The target is a WYL domain-containing protein from Bacillaceae, and the sequence shown may be only one domain of it. The binder is an antibody Fv, a heavy-chain and a light-chain variable domain. The chemical problem is a crowd of positive charge: arginines and lysines line neighboring strands, with a few greasy and aromatic side chains between them. Acidic groups can pair with that charge, but they must reach it, and the uncharged patches need partners of a different kind. Structures here are modelled, and whether an edit strengthened, weakened or preserved binding was likewise judged by computation, not measured. Whether any of these designs really binds is unknown.

Target sequence: MNDLLRSMREQIPIDIIYVSNKNIFTKRRILVKSMGEQLIRAYCFNRKLYRTFKKEQILSTQLVYQSQRSS

Starting antibody, heavy-chain then light-chain: VH: EVQLVESGGGLVQPGGSLRLSCAASGFTLSSYNMHWVRQAPGKGLEWVASIETDEGDTSYADSVKGRFTISADTSKNTAYLQMNSLRAEDTAVYYCARSSNTGLDYWGQGTLVTVSS VL: DIQMTQSPSSLSASVGDRVTITCRASQSIYNELAWYQQKPGKAPKLLIYSASSLQSGVPSRFSGSRSGTDFTLTISSLQPEDFATYYCQQQSGLRWTFGQGTKVEIK

Backbone model:
């Protein structure tokens, strides 16, 4: 939950595990554009499309930081 | 040029079924989400159903859940609305529309469904 | 479901007038609100999305704003082609809802 909000506020990509209504599990890299109470709207890098995701079907989140800045 | 063309509307008795089609051109259906919105004569707009075309996730208005089914066939670039157990209150013009990260940015011209004895 | 209460139901205005239409959501919807214009016999047309973002091809006299759960569509200088019915729509909940519409008539 807090990671999704941070993705939106800071425009940081976030990896999620999402379960569809058909119980298909996918790992998605997304960039959250807006949040509603039950839904988020995000750009999905895997599919190169914007779509909505149900918050209750997001099983995990992990922010994607650029790790290359100072090495 | 983006176009959406609905078809399959008509007159049907209560309890009957109809299948509406929404043929898309000028864009690839799998790159957008698809929606049905209806408008009863002289009334406002009512959202009916949505499908997230990448994995087929669907959502429905409470008034149609269990009776209507939205689907998409990306190989035919066409979305569908299967309407079963139709009631008089389902009488409306049915629009299909698309979205991505905006609202419903393109709409078809609509197809009329009349449910009457 | 999230209810959208739109006001006024109708209004009459002259060409050149500033017109304001409001929608109130029954709970927080953040910026998940769109505005549509519909002319008689035609499909709706998207004007504003995400509460305040102007859709491509829409004249700059249209604008949208938000204060909490109150959302406003403004037409800064009404034109003859703006005679239409306007709808707000929330996209925050699992089920989407529209306001009941505002008919704008030109005097």
């Amino acid at each position: 939950m807090n990671d999704l909000l941070r993705s939106m506020r800071e425009q940081i990509p976030i990896d999620i595990i999402y379960v569809s209504n058909k119980n298909i599990f996918t790992k998605r890299r997304i960039l959250v554009k807006s949040m509603g109470e039950q839904l988020i709207r995000a750009y999905c890098f895997n599919r190169k499309l914007y779509r909505t995701f149900k918050k209750e079907q997001i099983l995990s989140t992990q922010l994607v930081y650029q790790s290359q800045r100072s090495s | 040029e983006v176009q959406l063309v609905e078809s399959g509307g008509g007159l049907v008795q209560p309890g009957g079924s109809l299948r509406l089609s929404c043929a898309a051109s000028g864009f690839t259906l799998s790159s957008y989400n698809m929606h049905w919105v209806r408008q009863a004569p002289g009334k406002g707009l009512e959202w009916v159903a949505s499908i997230e075309t990448d994995e087929g996730d669907t959502s429905y208005a409470d008034s149609v859940k269990g009776r209507f089914t939205i689907s998409a066939d990306t190989s035919k670039n066409t979305a569908y609305l299967q309407m079963n157990s139709l009631r008089a209150e389902d009488t409306a013009v049915y629009y299909c529309a698309r979205s991505s990260n905006t609202g419903l940015d393109y709409w078809g011209q609509g197809t009329l469904v009349t449910v009457s004895s | 479901d999230i209810q959208m209460t739109q006001s006024p139901s109708s209004l009459s205005a002259s060409v050149g007038d500033r017109v304001t239409i409001t929608c109130r959501a029954s709970q927080s919807i953040y910026n998940e609100l769109a505005w549509y214009q519909q002319k008689p016999g035609k499909a709706p047309k998207l004007l504003i999305y995400s509460a305040s973002s102007l859709q491509s091809g829409v004249p700059s006299r249209f604008s949208g704003s938000r204060s909490g759960t109150d959302f406003t569509l403004t037409i800064s200088s009404l034109q003859p082609e703006d005679f239409a019915t306007y709808y707000c729509q929330q996209q925050s909940g699992l089920r989407w809802t529209f306001g009941q519409g505002t008919k704008v008539e030109i005097k």

Residues are numbered sequentially along each chain. In the starting model, the heavy-chain CDR-H2 loop carried most of the acid. D54 formed salt bridges with target R28, R47 and R51, E55 paired with R28, and D57 paired with R51 while also hydrogen-bonding to the backbone of N21. E52 lay against R51. In CDR-H3, N101 rested on target Y50. The light-chain covered the other side: Y30 sat against G36, E32 hydrogen-bonded to S34, Q91 to R41, and S92 to the backbone of E37, while L94 touched Q38, L39 and K54. This was the first current lead.

## Candidate 1: heavy-chain D54Y and D57I

These two CDR-H2 edits together were predicted to bind worse than the starting design, which remained the current lead. Both aspartates had made salt bridges, D54 with R28, R47 and R51, and D57 with R51. Tyrosine and isoleucine carry no negative charge, so lost pairing with the arginines is a likely reason. The model did not place the new side chains reliably, and the pair does not show which edit cost more.

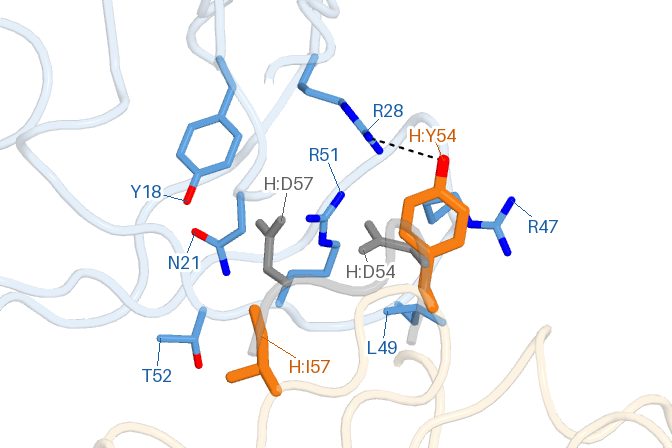
Heavy-chain D54Y and D57I near target R28, R47 and R51, with the old side chains gray, the new ones orange and the target's residues blue. Throughout, dashed lines are the polar contacts of just the one model drawn; the discussion ignores those that don't recur across predictions.

## Candidate 2: heavy-chain D57L

Tried alone, this edit scored below the current lead, still the starting design. D57 had used its side chain twice, in a salt bridge with R51 and a hydrogen bond to the backbone of N21. Leucine is similar in bulk but can do neither, which probably explains the drop. Its own contacts could not be modelled with confidence.

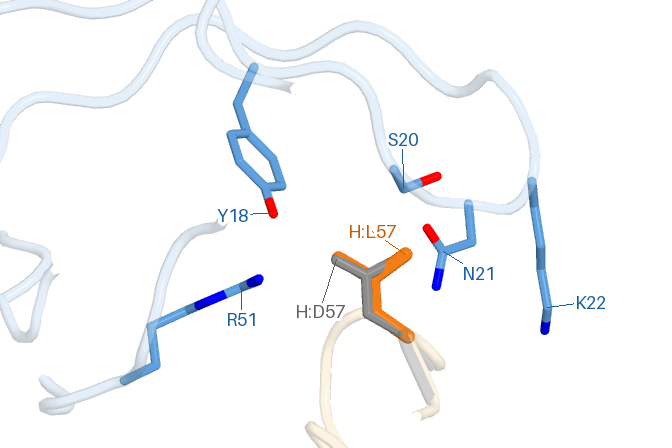
Heavy-chain D57L, laid onto the earlier design's pose, near target N21 and R51.

## Candidate 3: heavy-chain T58I and light-chain E32L

Predicted affinity fell far below that of the current lead, so the starting design was kept. T58, at the end of CDR-H2, had only brushed N21 and K54. E32, in CDR-L1, had more to lose: a hydrogen bond to S34 and contact with M35. Leucine could still touch the methionine but could not replace the polar contact, a plausible part of the loss. With two edits and no dependable pose, the blame cannot be divided.

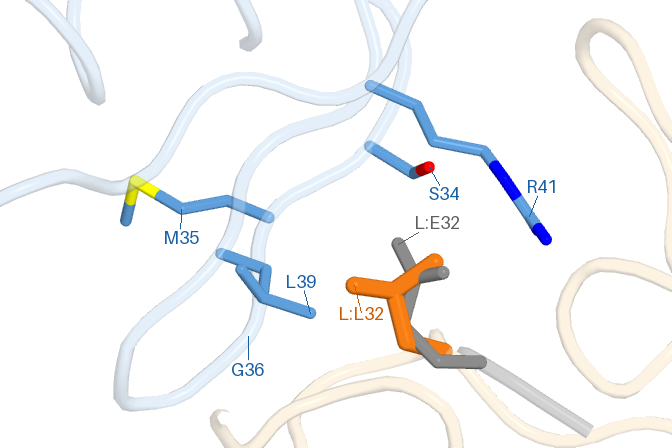
Light-chain E32L near target S34 and M35.

## Candidate 4: heavy-chain E52D and light-chain Y30D

This pair was computed to be strongly unfavorable, and the starting design stayed in the lead. E52 had lain against R51 from CDR-H2, while Y30 had covered G36 from CDR-L1. Aspartate keeps the charge of glutamate on a shorter side chain, so reduced reach toward R51 may have contributed. The new contacts were too uncertain to confirm this or to separate the two edits.

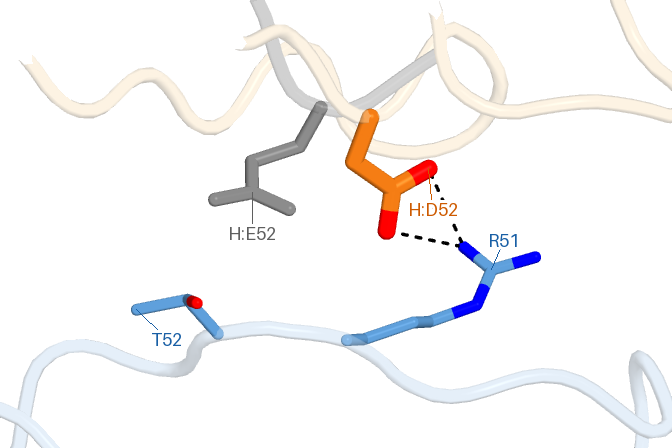
Heavy-chain E52D near target R51 and T52.

## Candidate 5: heavy-chain T58I and S100R

Together these edits gave a lower predicted affinity than the current lead, which did not change. Both original residues were peripheral: T58 grazed N21 and K54, and S100, in CDR-H3, grazed R41 and Y50. Arginine at 100 brings a positive charge close to R41, and repulsion is one possible cause. No reliable arrangement emerged for either new side chain.

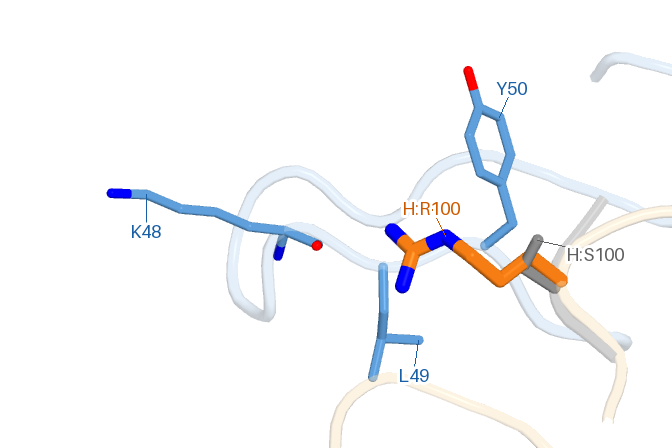
Heavy-chain S100R, laid onto the earlier design's pose, near target K48, L49 and Y50.

## Candidate 6: heavy-chain S99Y and light-chain S92G

Predicted affinity was about level with that of the current lead, so the starting design was retained. S99, in CDR-H3, had no steady contact; Y99 hydrogen-bonded to R41 and lay against L49. In CDR-L3, glycine gave up the S92 side chain's hydrogen bond to the backbone of E37 and only skimmed T52.

The whole pose also shifted. Heavy-chain N33, E52 and T53 gained polar contacts with R47, while D54 lost its salt bridge with R51. Gains and losses may have roughly cancelled.

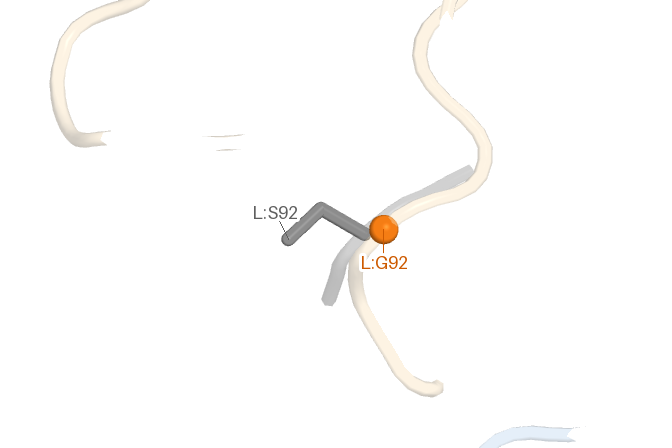
Light-chain S92G, with the old binder laid onto the new pose and no target residue close enough to be drawn.

## Candidate 7: heavy-chain D54N and S100T

The pair was predicted to bind worse, leaving the starting design as the current lead. Asparagine is nearly the size of aspartate but neutral, so it cannot form the salt bridges D54 made with R28, R47 and R51. That lost charge is the likelier problem, since S100 had barely met R41 and Y50. Still, the edits were not tested apart, and the model gave no trustworthy new contacts.

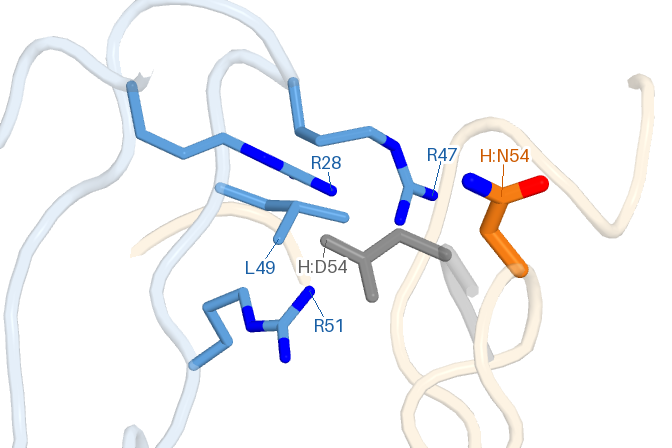
Heavy-chain D54N near target R28, R47 and R51.

## Candidate 8: heavy-chain D54S and S99D

This candidate scored far below the current lead, again the starting design. Serine removed the negative charge that had met three arginines at position 54. S99D put an acid back nearby in CDR-H3, where serine had made no steady contact. If charge mattered here, its position probably did too, but the new interface was not resolved well enough to show it.

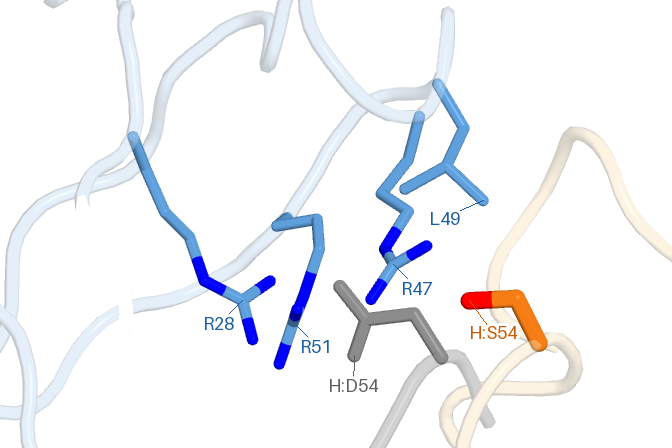
Heavy-chain D54S near target R28, R47 and R51.

## Candidate 9: heavy-chain D57G and light-chain E32Q

Computed to be very unfavorable as a pair, these edits were not carried forward. Glycine had no side chain to replace D57's salt bridge with R51 or its hydrogen bond to the N21 backbone. Glutamine closely matches E32 in size and can still hydrogen-bond, but it lacks the charge. Loss of acid on both chains fits the result, though neither new residue was placed confidently.

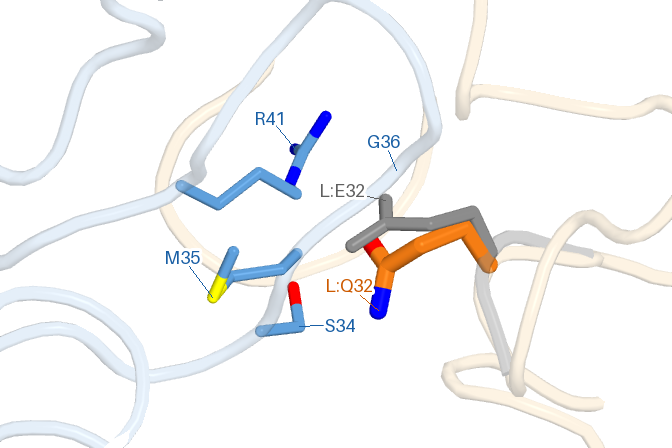
Light-chain E32Q, laid onto the earlier design's pose, near target S34, M35 and R41.

## Candidate 10: light-chain Y30E and Q91R

Predicted affinity rose, and this candidate replaced the starting design as the current lead. The contacts do not readily explain why. Y30 had covered G36, whereas E30 only grazed M35 and G36. Q91 had hydrogen-bonded to R41; R91 lay along that same arginine despite the like charges. Elsewhere, heavy-chain D54 gained contact with L49. The benefit belongs to the pair, because neither edit was tested alone.

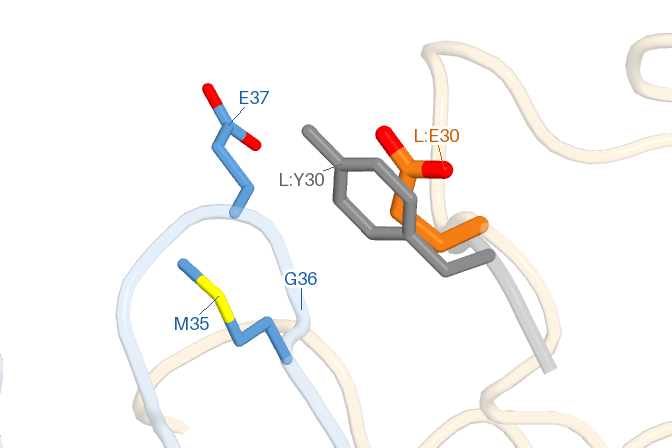
Light-chain Y30E near target M35, G36 and E37.

## Candidate 11: light-chain E30W

On its own, this edit left predicted affinity essentially unchanged, and the current lead kept E30. The tryptophan did find more surface, covering L5, M35 and G36 where glutamate had barely reached. Heavy-chain contacts loosened, however: E52 no longer lay against R51, and backbone hydrogen bonds from D54 to R47 and from T58 to N21 disappeared. Those losses may have offset the broad aromatic contact.

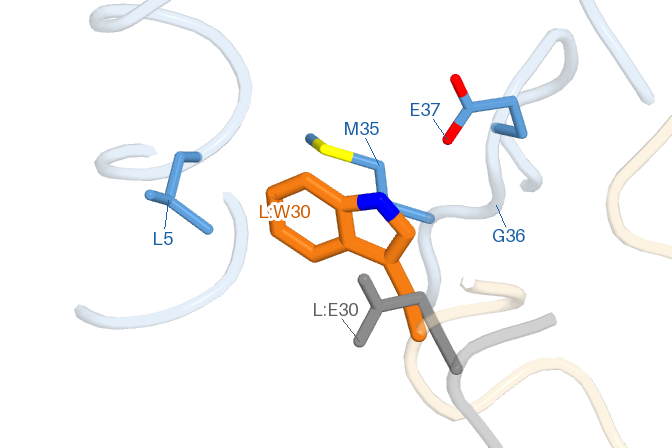
Light-chain E30W near target L5, M35, G36 and E37.

## Candidate 12: heavy-chain N33D and light-chain S92Q

Here predicted affinity was much lower than for the current lead, which stayed in place. N33, in CDR-H1, had hydrogen-bonded to the backbone of Y50. S92 had done the same with the backbone of E37, while its own backbone paired with Q38 and L39. Glutamine is considerably larger than serine, so crowding in this close-set spot is possible. No firm pose was available to test that, or to apportion the loss.

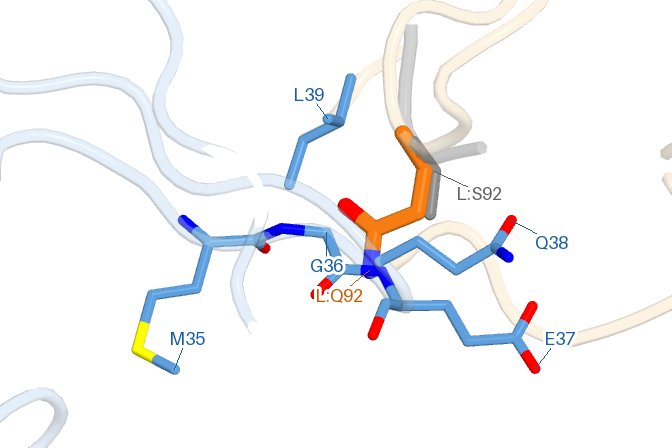
Light-chain S92Q, laid onto the earlier design's pose, near target E37, Q38 and L39.

## Candidate 13: heavy-chain N101W and light-chain E30W

This pair was computed to be favorable and became the current lead, carrying both tryptophans forward. W101 covered K33 as well as Y50, which N101 had touched alone. W30 lay over L5, M35, G36 and E37 and hydrogen-bonded to E37. These contacts came despite losses in CDR-H2, where E52 left R51 and D57 let go of S20 and the N21 backbone.

Since E30W alone had changed little, the larger aromatic surface at 101 probably helped. N101W was never tried without W30, so a joint effect remains possible.

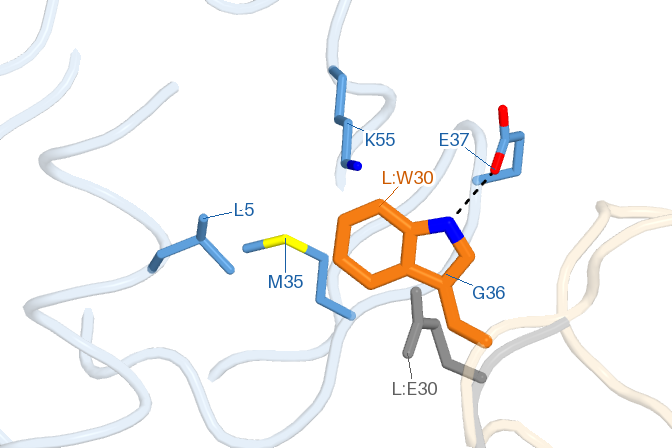
Light-chain E30W near target L5, M35, G36, E37 and K55.

## Candidate 14: heavy-chain T53L

The single edit scored above the current lead and took its place. T53 had made no steady contact, and L53 itself only skimmed R47 and L49. More changed in CDR-H1: S31 hydrogen-bonded to the backbones of K48 and Y50, and Y32 settled against Y50. In exchange, E52 lost hydrogen bonds to T52, and light-chain W30 left L5. The gain may therefore be largely indirect, through the neighboring loop.

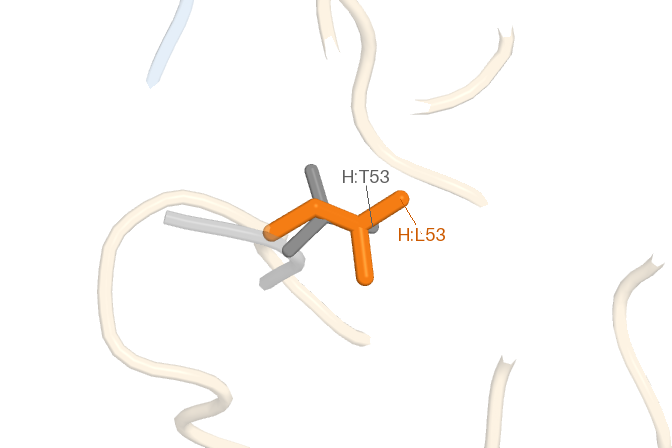
Heavy-chain T53L, with no target residue close enough to be drawn.

## Candidate 15: heavy-chain E52H and light-chain S92A

Predicted affinity dropped sharply, and the T53L design remained the current lead. E52 had formed a salt bridge with R51; H52 merely grazed T52. Without a carboxylate, histidine could not keep that pairing, a likely contributor. Light-chain A92 made only slight contacts, much as S92 had, and D54 lost its backbone hydrogen bond to R47. The two edits were not separated.

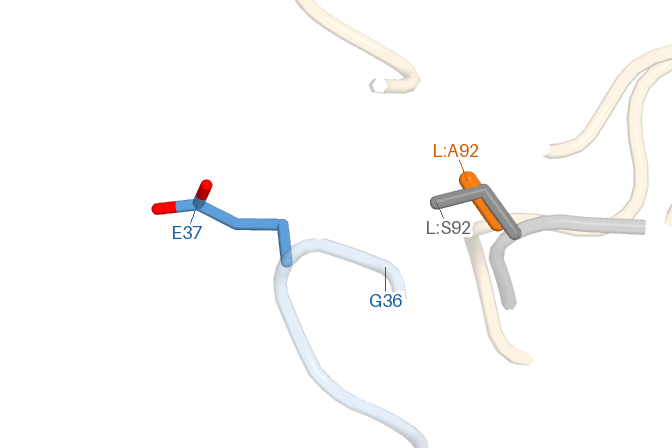
Light-chain S92A near target G36 and E37.

## What this target wants from a binder

The overall best was candidate 14, predicted to bind far better than the starting design. It carries heavy-chain T53L and N101W with light-chain Y30W and Q91R. Its modelled interface is moderately confident.

Final antibody, heavy-chain then light-chain: VH: EVQLVESGGGLVQPGGSLRLSCAASGFTLSSYNMHWVRQAPGKGLEWVASIELDEGDTSYADSVKGRFTISADTSKNTAYLQMNSLRAEDTAVYYCARSSWTGLDYWGQGTLVTVSS VL: DIQMTQSPSSLSASVGDRVTITCRASQSIWNELAWYQQKPGKAPKLLIYSASSLQSGVPSRFSGSRSGTDFTLTISSLQPEDFATYYCQQRSGLRWTFGQGTKVEIK

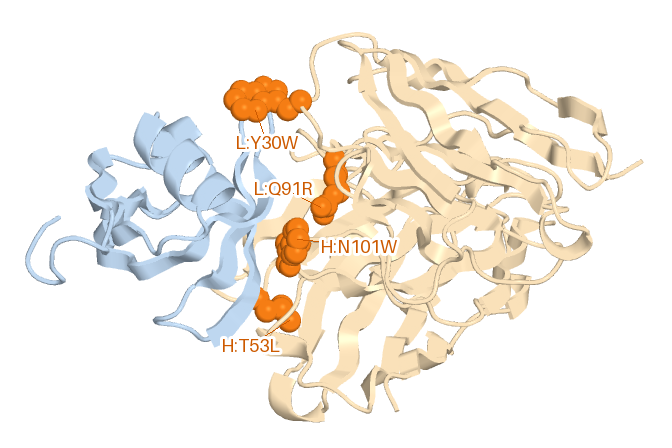
The whole final complex, with the target pale blue, the binder pale orange and the side chains that differ from the start shown as orange spheres.

The predictions favor keeping acids in CDR-H2 opposite the target's arginines. Heavy-chain D54 meets R28, R47 and R51, and every neutral replacement came in a losing pair. D57 is better supported, since D57L lost alone. At 52, a glutamate long enough to reach R51 looks preferable to aspartate or histidine, though both were tested in pairs. E55 also pairs with arginines but was never edited. Light-chain E32 appears worth keeping for S34, M35 and R41, with the same caution about paired edits.

Between the charges, the predictions favor broad aromatic surface: heavy-chain W101 over K33 and Y50, and light-chain W30 over M35, G36 and E37. W30 alone brought no clear gain, so the case is for the two together. Leucine at heavy-chain 53 is supported by a single edit, even though its direct contact is slight. Light-chain R91 suits the final design, but its separate value is unknown.

What to avoid, on this evidence, is trading well-placed acids for neutral or greasy side chains. Heavy-chain T58I and light-chain S92Q also deserve caution, having appeared only in losing pairs. Adding an acid is no cure by itself: heavy-chain S99D and N33D both belonged to candidates that fared much worse.